Nanobody design against a Streptomyces DUF2716 domain-containing protein

Target sequence: MTTTRGQLEWLPEPGTFWHVEASLHFDAVLISRHLGLKVIEHLGDRCGAIICDAWSRMLFFLTPPDSTMGWDERETNACGPSTFVAVPPLGAPEHLLHWAREPDEERLFTEAEALRRAIRQTIAVTLGPRTEHFG

Starting nanobody, numbered sequentially along the chain: EVQLVESGGGVVQPGGSLRLSCVASRIFSLGSLMAWYRQTPGNQRDWLATISFFGGTAYADSVKGRFTVSRDNAKNTVYLQMNSLRPEDTALYYCRDELTGYWGQGTLVTVSS

The predicted pose of the binder on its target:
């Protein structure tokens, strides 16, 4: 038994939820569940861990720490310094905050640029061209 | 770990209004789920309303249309606006962090008959 499993010190003990400061261990990109499920399809095997907030119908894609600086993608929000993210335990029930994709040593994070491209592709197909008014 | 402090309780006549506040000791997490409950002596705590970090809400049928939950994330505060109060709304009101299970100390609301 190695100590590498203990390197996920931000992963809650079974049966508990933790509030974790972003940027220390990960950043996160938030998108609606509807769009996020399509983003997963575009990412394929490059998709890292994903938290699902069933109540808000949101997905939180985990990305490397500090990877969301200057994030400005349509229909998304980024979580970096000075924010906290609720993290579920492994096996949390699906009607609560839970893992849509559990942390995996080989693919813990979705890389920010891959995620950005997948989001742009999803939005272009799903929502069509951006419409803006000059007010 | 997180402390929750309710305030705003008091005595009000039937048909009146009160606004309760619940202040958290730290900033709310993305994914936080906060709720209001109430309890009368000898009974279980009854769920009233829930609000997600992004403002999604749900209400118990007994208060739907009369109570409104809201939040100000910049102030680490969740509110319960209670309108059209009835004697049966008399209770100790608690806020709760639904993910961690932590409760506030409660604030008393009395609706005079």
């Amino acid at each position: 038994m190695t100590t590498t499993r203990g390197q996920l010190e931000w992963l809650p003990e079974p049966g508990t939820f933790w509030h974790v400061e972003a940027s220390l261990h990960f950043d996160a990109v938030l998108i609606s569940r509807h769009l996020g499920l399509k983003v997963i399809e575009h990412l394929g095997d490059r998709c890292g861990a994903i938290i699902c907030d069933a109540w808000s119908r949101m997905l939180f894609f985990l990305t490397p720490p500090d990877s969301t600086m200057g994030w400005d993608e349509r229909e998304t929000n980024a979580c970096g310094p000075s924010t906290f993210v609720a993290v579920p335990p492994l096996g949390a029930p699906e009607h609560l905050l839970h893992w849509a994709r559990e942390p995996d040593e080989e693919r813990l994070f979705t890389e920010a640029e891959a995620l950005r491209r997948a989001i742009r592709q999803t939005i272009a197909v799903t929502l069509g061209p951006r419409t803006e008014h000059f007010g | 770990e997180v402390q929750l402090v309710e305030s705003g309780g008091g005595v009000v006549q039937p048909g009146g209004s009160l606004r309760l506040s619940c202040v958290a000791s730290r900033i709310f997490s993305l994914g936080s789920l906060m709720a209001w409950y109430r309890q009368t002596p000898g009974n279980q705590r009854d769920w009233l309303a829930t609000i997600s970090f992004f403002g999604g809400t749900a209400y118990a049928d007994s208060v739907k249309g009369r109570f409104t939950v809201s939040r100000d994330n910049a102030k680490n505060t969740v509110y319960l606006q209670m309108n059209s109060l009835r004697p049966e709304d008399t209770a100790l009101y608690y806020c709760r962090d639904e993910l961690t299970g932590y409760w506030g100390q409660g604030t008393l609301v009395t609706v005079s008959s």

All complexes here are modelled, and every binding outcome is a prediction drawn from them, not a measurement.

1. Is S29N/L33K in the binder's CDR1 deleterious to binding? Result: Yes, the prediction is severely worse. S29 originally hydrogen-bonds to target H19 and nestles against target F84, V85 and A86, while L33 rests on target W55. The candidate cannot be placed reliably. Crowding at 29 or a charge replacing a hydrophobic contact at 33 could be responsible.

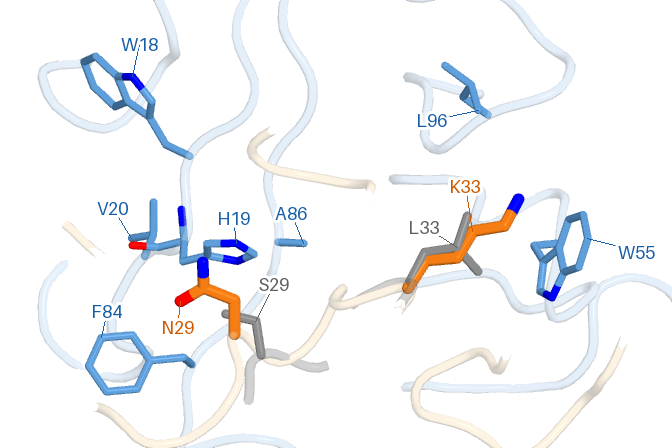
S29N/L33K overlaid on the earlier pose near target H19, W55 and F84, with old side chains gray, new ones orange and target residues blue. Only one of the repeated predictions is pictured each time, with dashes for its possible hydrogen bonds; the text goes by what most predictions agree on, which may be fewer bonds.

2. Should I prioritize L30I when choosing which binders to make? Result: Yes; predicted binding rises, and this becomes the baseline. Binder residue 30 keeps its backbone hydrogen bonds to target strand residues F84 and A86, and its packing against target L30 and C79. Isoleucine also reaches target F60, suggesting that its shape fills this hydrophobic patch better.

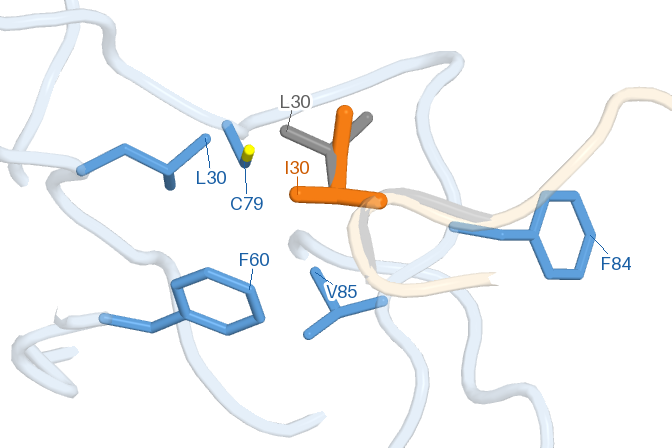
Binder swap L30I beside target L30, F60, C79 and F84.

3. Which direction does binding move with F54K in CDR2? Result: Sharply downward, in the model. F54 lies against target L30, S56 and M58. Lysine keeps only the last two, and binder I27 loses target T83 and F84. A flexible, charged chain is probably a poor substitute for a ring on this largely nonpolar surface.

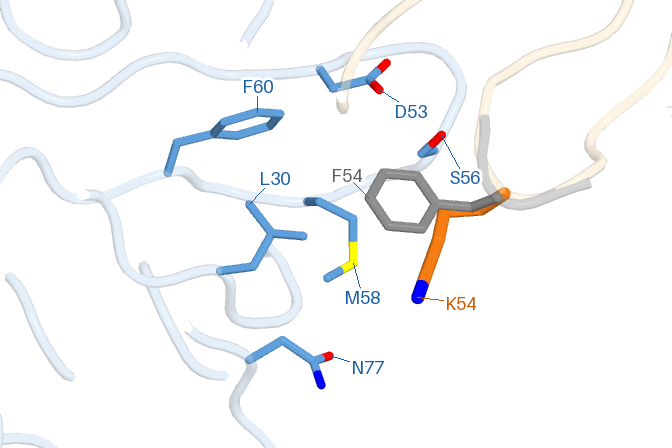
F54K with target L30, S56, M58 and F60.

4. How is the thermodynamic favorability of binding affected by D97S/L99W in CDR3? Result: It is predicted to fall steeply. In the baseline, D97 hydrogen-bonds to target H19, and L99 meets target F17 and L97. No dependable pose emerges for the candidate. Serine may be too short or tryptophan too bulky, but their effects cannot be separated.

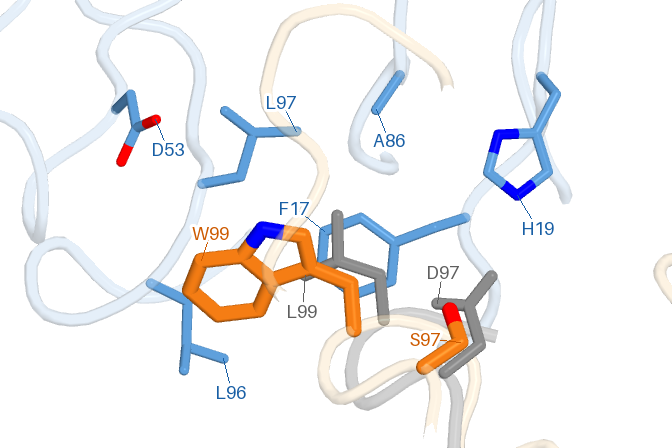
D97S/L99W with target F17, H19 and L97.

5. Suppose S29A/G56N were introduced. What would happen to binding? Result: It is expected to improve, and both swaps join the baseline. A29 keeps serine's packing against target H19, F84, V85 and A86, although both residue 29 and binder D97 lose their hydrogen bonds to H19. In CDR2, G56 only grazes target W55, whereas N56 hydrogen-bonds to target S56. Either swap could supply the gain, and the lost bonds appear dispensable.

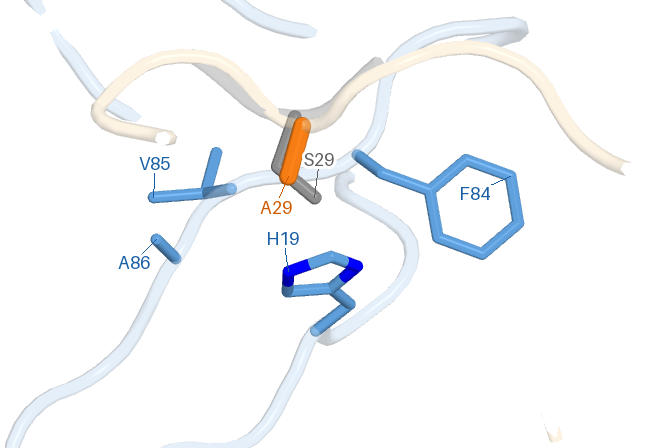
S29A against target H19, F84, V85 and A86.

6. Would the G31S/T50V candidate bind less well than the baseline? Result: Yes, it is predicted to bind far less well. G31 in CDR1 skims target D53, F60, A86 and L97, and T50 in CDR2 leans on target W55. The candidate's placement is uncertain. Serine may cost room or backbone freedom, while valine removes a hydroxyl, and neither can be singled out.

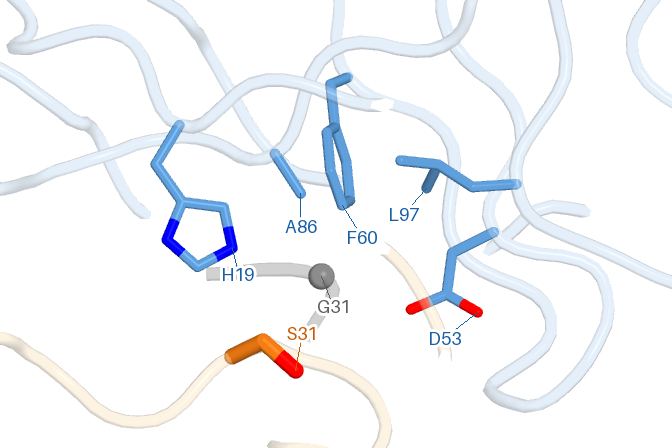
G31S superimposed on the earlier pose, near target D53, F60, A86 and L97.

7. Is I30L deleterious to binding? Result: Yes, the computed loss is large. I30 engages target L30, F60 and C79 and pairs with the target backbone at F84 and A86, but the restored leucine merely brushes F84. Leucine does hold that pairing in the starting design, so the S29A/G56N background may depend more on isoleucine, whose β-branching favors an extended backbone.

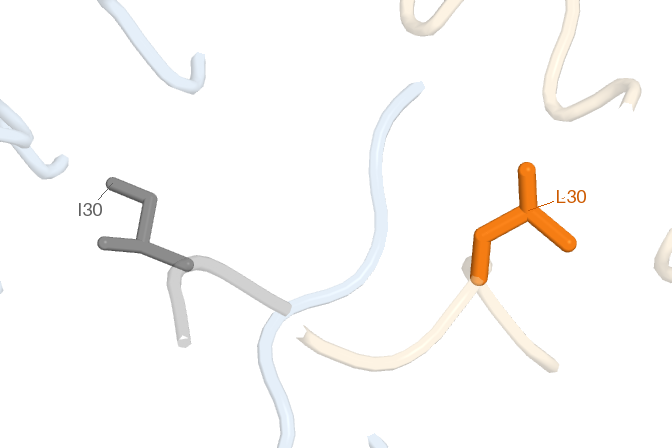
I30L, with the old binder laid onto the new pose and no target residue near enough to draw.

8. Should I prioritize A29Y/T100R? Result: No; predicted binding falls heavily. A29 fits against target H19 and the F84–A86 strand, and T100 in CDR3 also touches H19. The model finds no convincing arrangement for the candidate. Tyrosine plausibly overfills alanine's space, though the long, charged arginine may contribute.

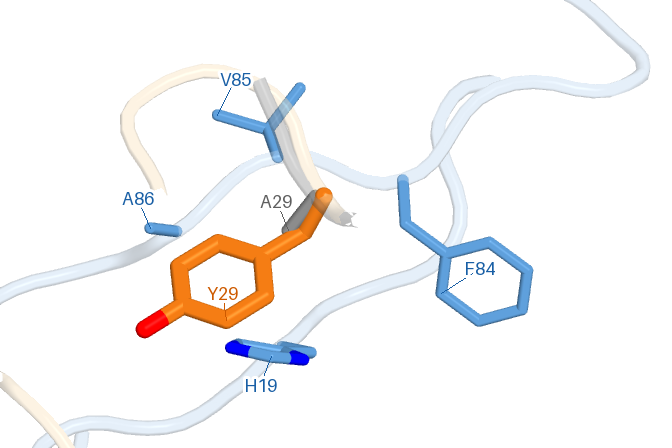
A29Y overlaid on the earlier pose beside target H19, F84, V85 and A86.

9. Which direction does binding move with A29I/S32Y, both in CDR1? Result: Far downward, by prediction. Isoleucine enlarges the closely packed A29, and tyrosine replaces a serine that scarcely reaches target A86. Without a trustworthy pose, crowding is only an inference. Every candidate with a residue larger than serine at 29 has fared badly, but each carries a second swap.

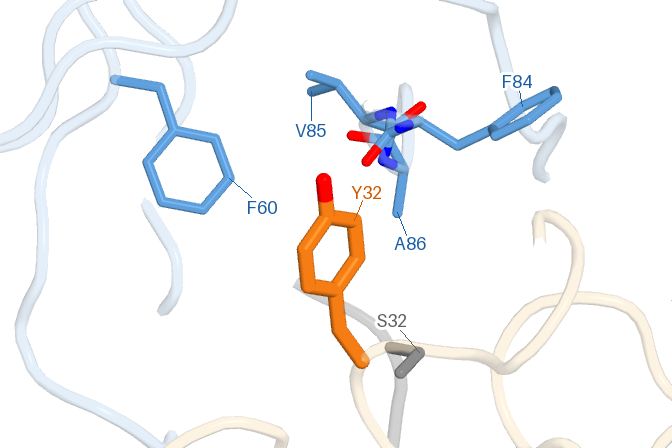
S32Y set onto the earlier pose near target F60, F84, V85 and A86.

10. How does T100W affect the thermodynamic favorability of binding? Result: As computed, it is about the same, and the baseline keeps T100. Threonine contacts target H19, while tryptophan adds target F17, W18 and A86, plus a hydrogen bond to the F17 backbone. Binder I27 gains a backbone hydrogen bond to H19 too. However, binder R26 loses target F84 and binder A29 loses H19, so gains and losses may cancel.

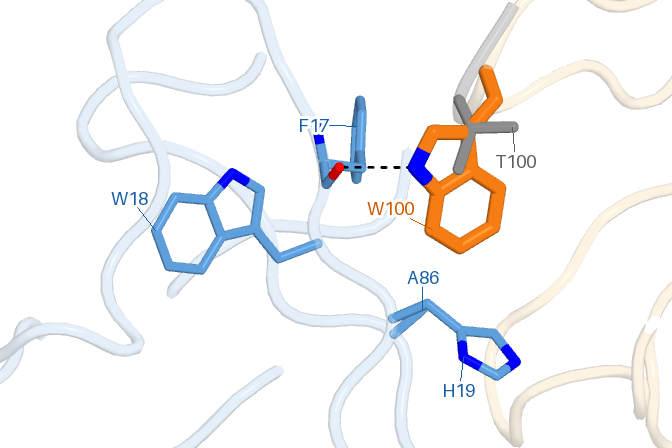
T100W among target F17, W18, H19 and A86.

11. Suppose the binder carried R26L/A58W. What would happen to binding? Result: It is expected to weaken. R26 in CDR1 hydrogen-bonds to target H19 and lies against target F84, whereas leucine makes no lasting contact. In CDR2, W58 touches target W55 as alanine does, gaining no new partner. Losing arginine's interactions is the more visible explanation, though it is not tested alone.

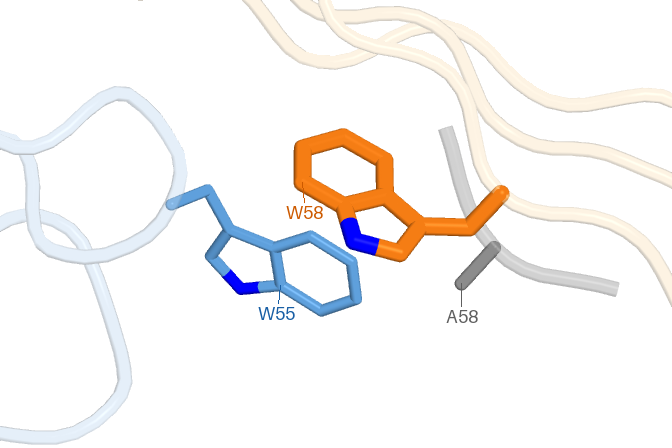
A58W next to target W55.

12. Would T50I/N56A bind less well than the baseline? Result: Yes, modelled binding is weaker. Isoleucine preserves residue 50's contact with target W55, but A56 cannot make asparagine's hydrogen bond to target S56 and only grazes W55. That bond may matter here. So may threonine's hydroxyl, since both candidates lacking it lose ground.

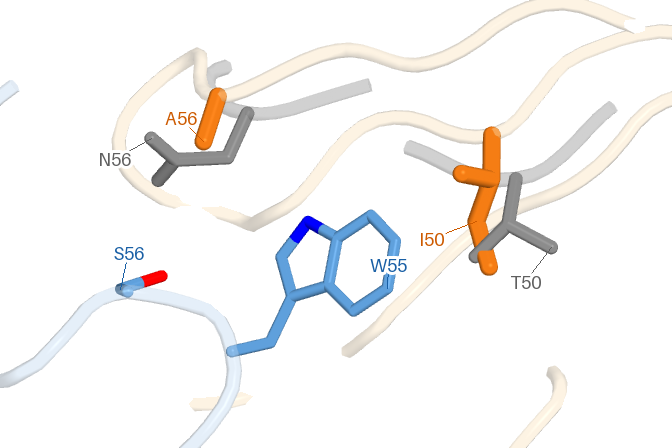
T50I/N56A with target W55 and S56.

13. Is G31N/A58G deleterious to binding? Result: Yes, it is predicted to be. Unlike glycine, N31 packs against target F60, A86 and L97 and hydrogen-bonds to the A86 backbone. Yet binder I30 loses its own backbone bond to A86, and G58 nearly lets go of target W55. Binder R26 also loses target F84, and binder S52 its hydrogen bond to target S56. The new contacts seem not to repay these losses.

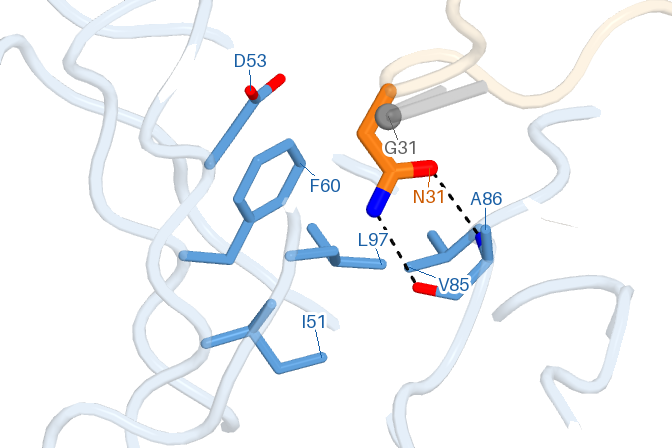
G31N amid target D53, F60, A86 and L97.

14. Should I prioritize F54H/T100I? Result: Yes; predicted binding rises, and both swaps enter the baseline. H54 gives up phenylalanine's contacts with target L30 and F60, keeps target S56 and M58, and hydrogen-bonds to S56 through both backbone and side chain. Binder N56 loses its bond to that serine. Unlike lysine, histidine offers polarity on a ring, which may suit this loop edge. I100 retains target H19 and adds hydrophobic contact with target F17. The gain could come from either swap.

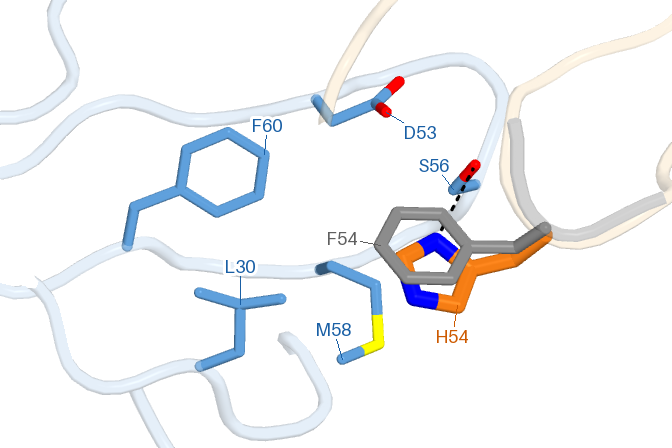
F54H with target L30, S56, M58 and F60.

15. Which direction does binding move with L99I? Result: Steeply downward, in the prediction. Both isomers contact target F17 and L97, and the only loss is binder H54's packing against target S56. The contacts do not explain so large a drop.

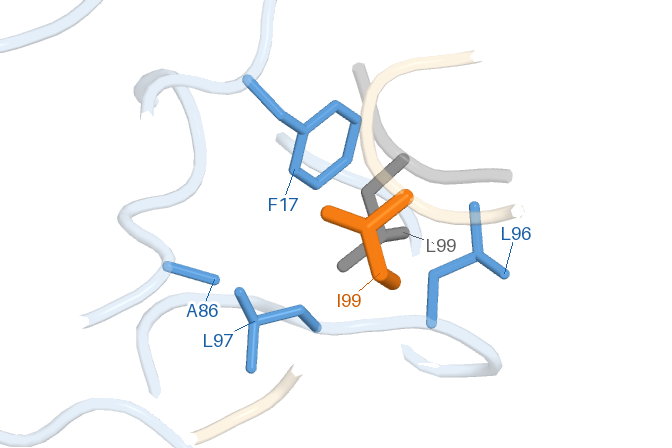
L99I beside target F17, A86, L96 and L97.

The best design carries S29A/L30I/F54H/G56N/T100I. Its interface is confidently modelled, and it is predicted to bind far better than the start.

Final sequence: EVQLVESGGGVVQPGGSLRLSCVASRIFAIGSLMAWYRQTPGNQRDWLATISFHGNTAYADSVKGRFTVSRDNAKNTVYLQMNSLRPEDTALYYCRDELIGYWGQGTLVTVSS

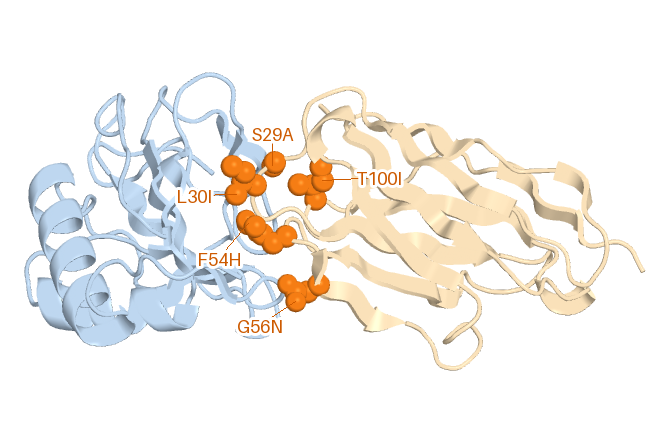
The whole final complex, target pale blue and binder pale orange, with side chains changed from the start as orange spheres.

The predictions favor a CDR1 that pairs with the target's F84–A86 strand, with a small residue such as alanine at 29 and isoleucine at 30, facing target L30, F60 and C79. They support keeping binder R26 for target H19 and F84, and glycine at 31. Binder L33, T50, S52, N56 and A58 gather around target W55. Histidine at 54, bonding to target S56, is favored together with isoleucine at 100, covering target F17 and H19. Leucine at 99 is preferred against target F17 and L97.

The clearest things to avoid, by prediction, are lysine at 54, isoleucine at 99 and a return to leucine at 30. Paired swaps also caution against bulk at 29, 31 or 32, charge at 33 and purely hydrophobic residues at 50. Extra contacts bring no predicted benefit in the candidates where they come at the expense of existing CDR1 contacts.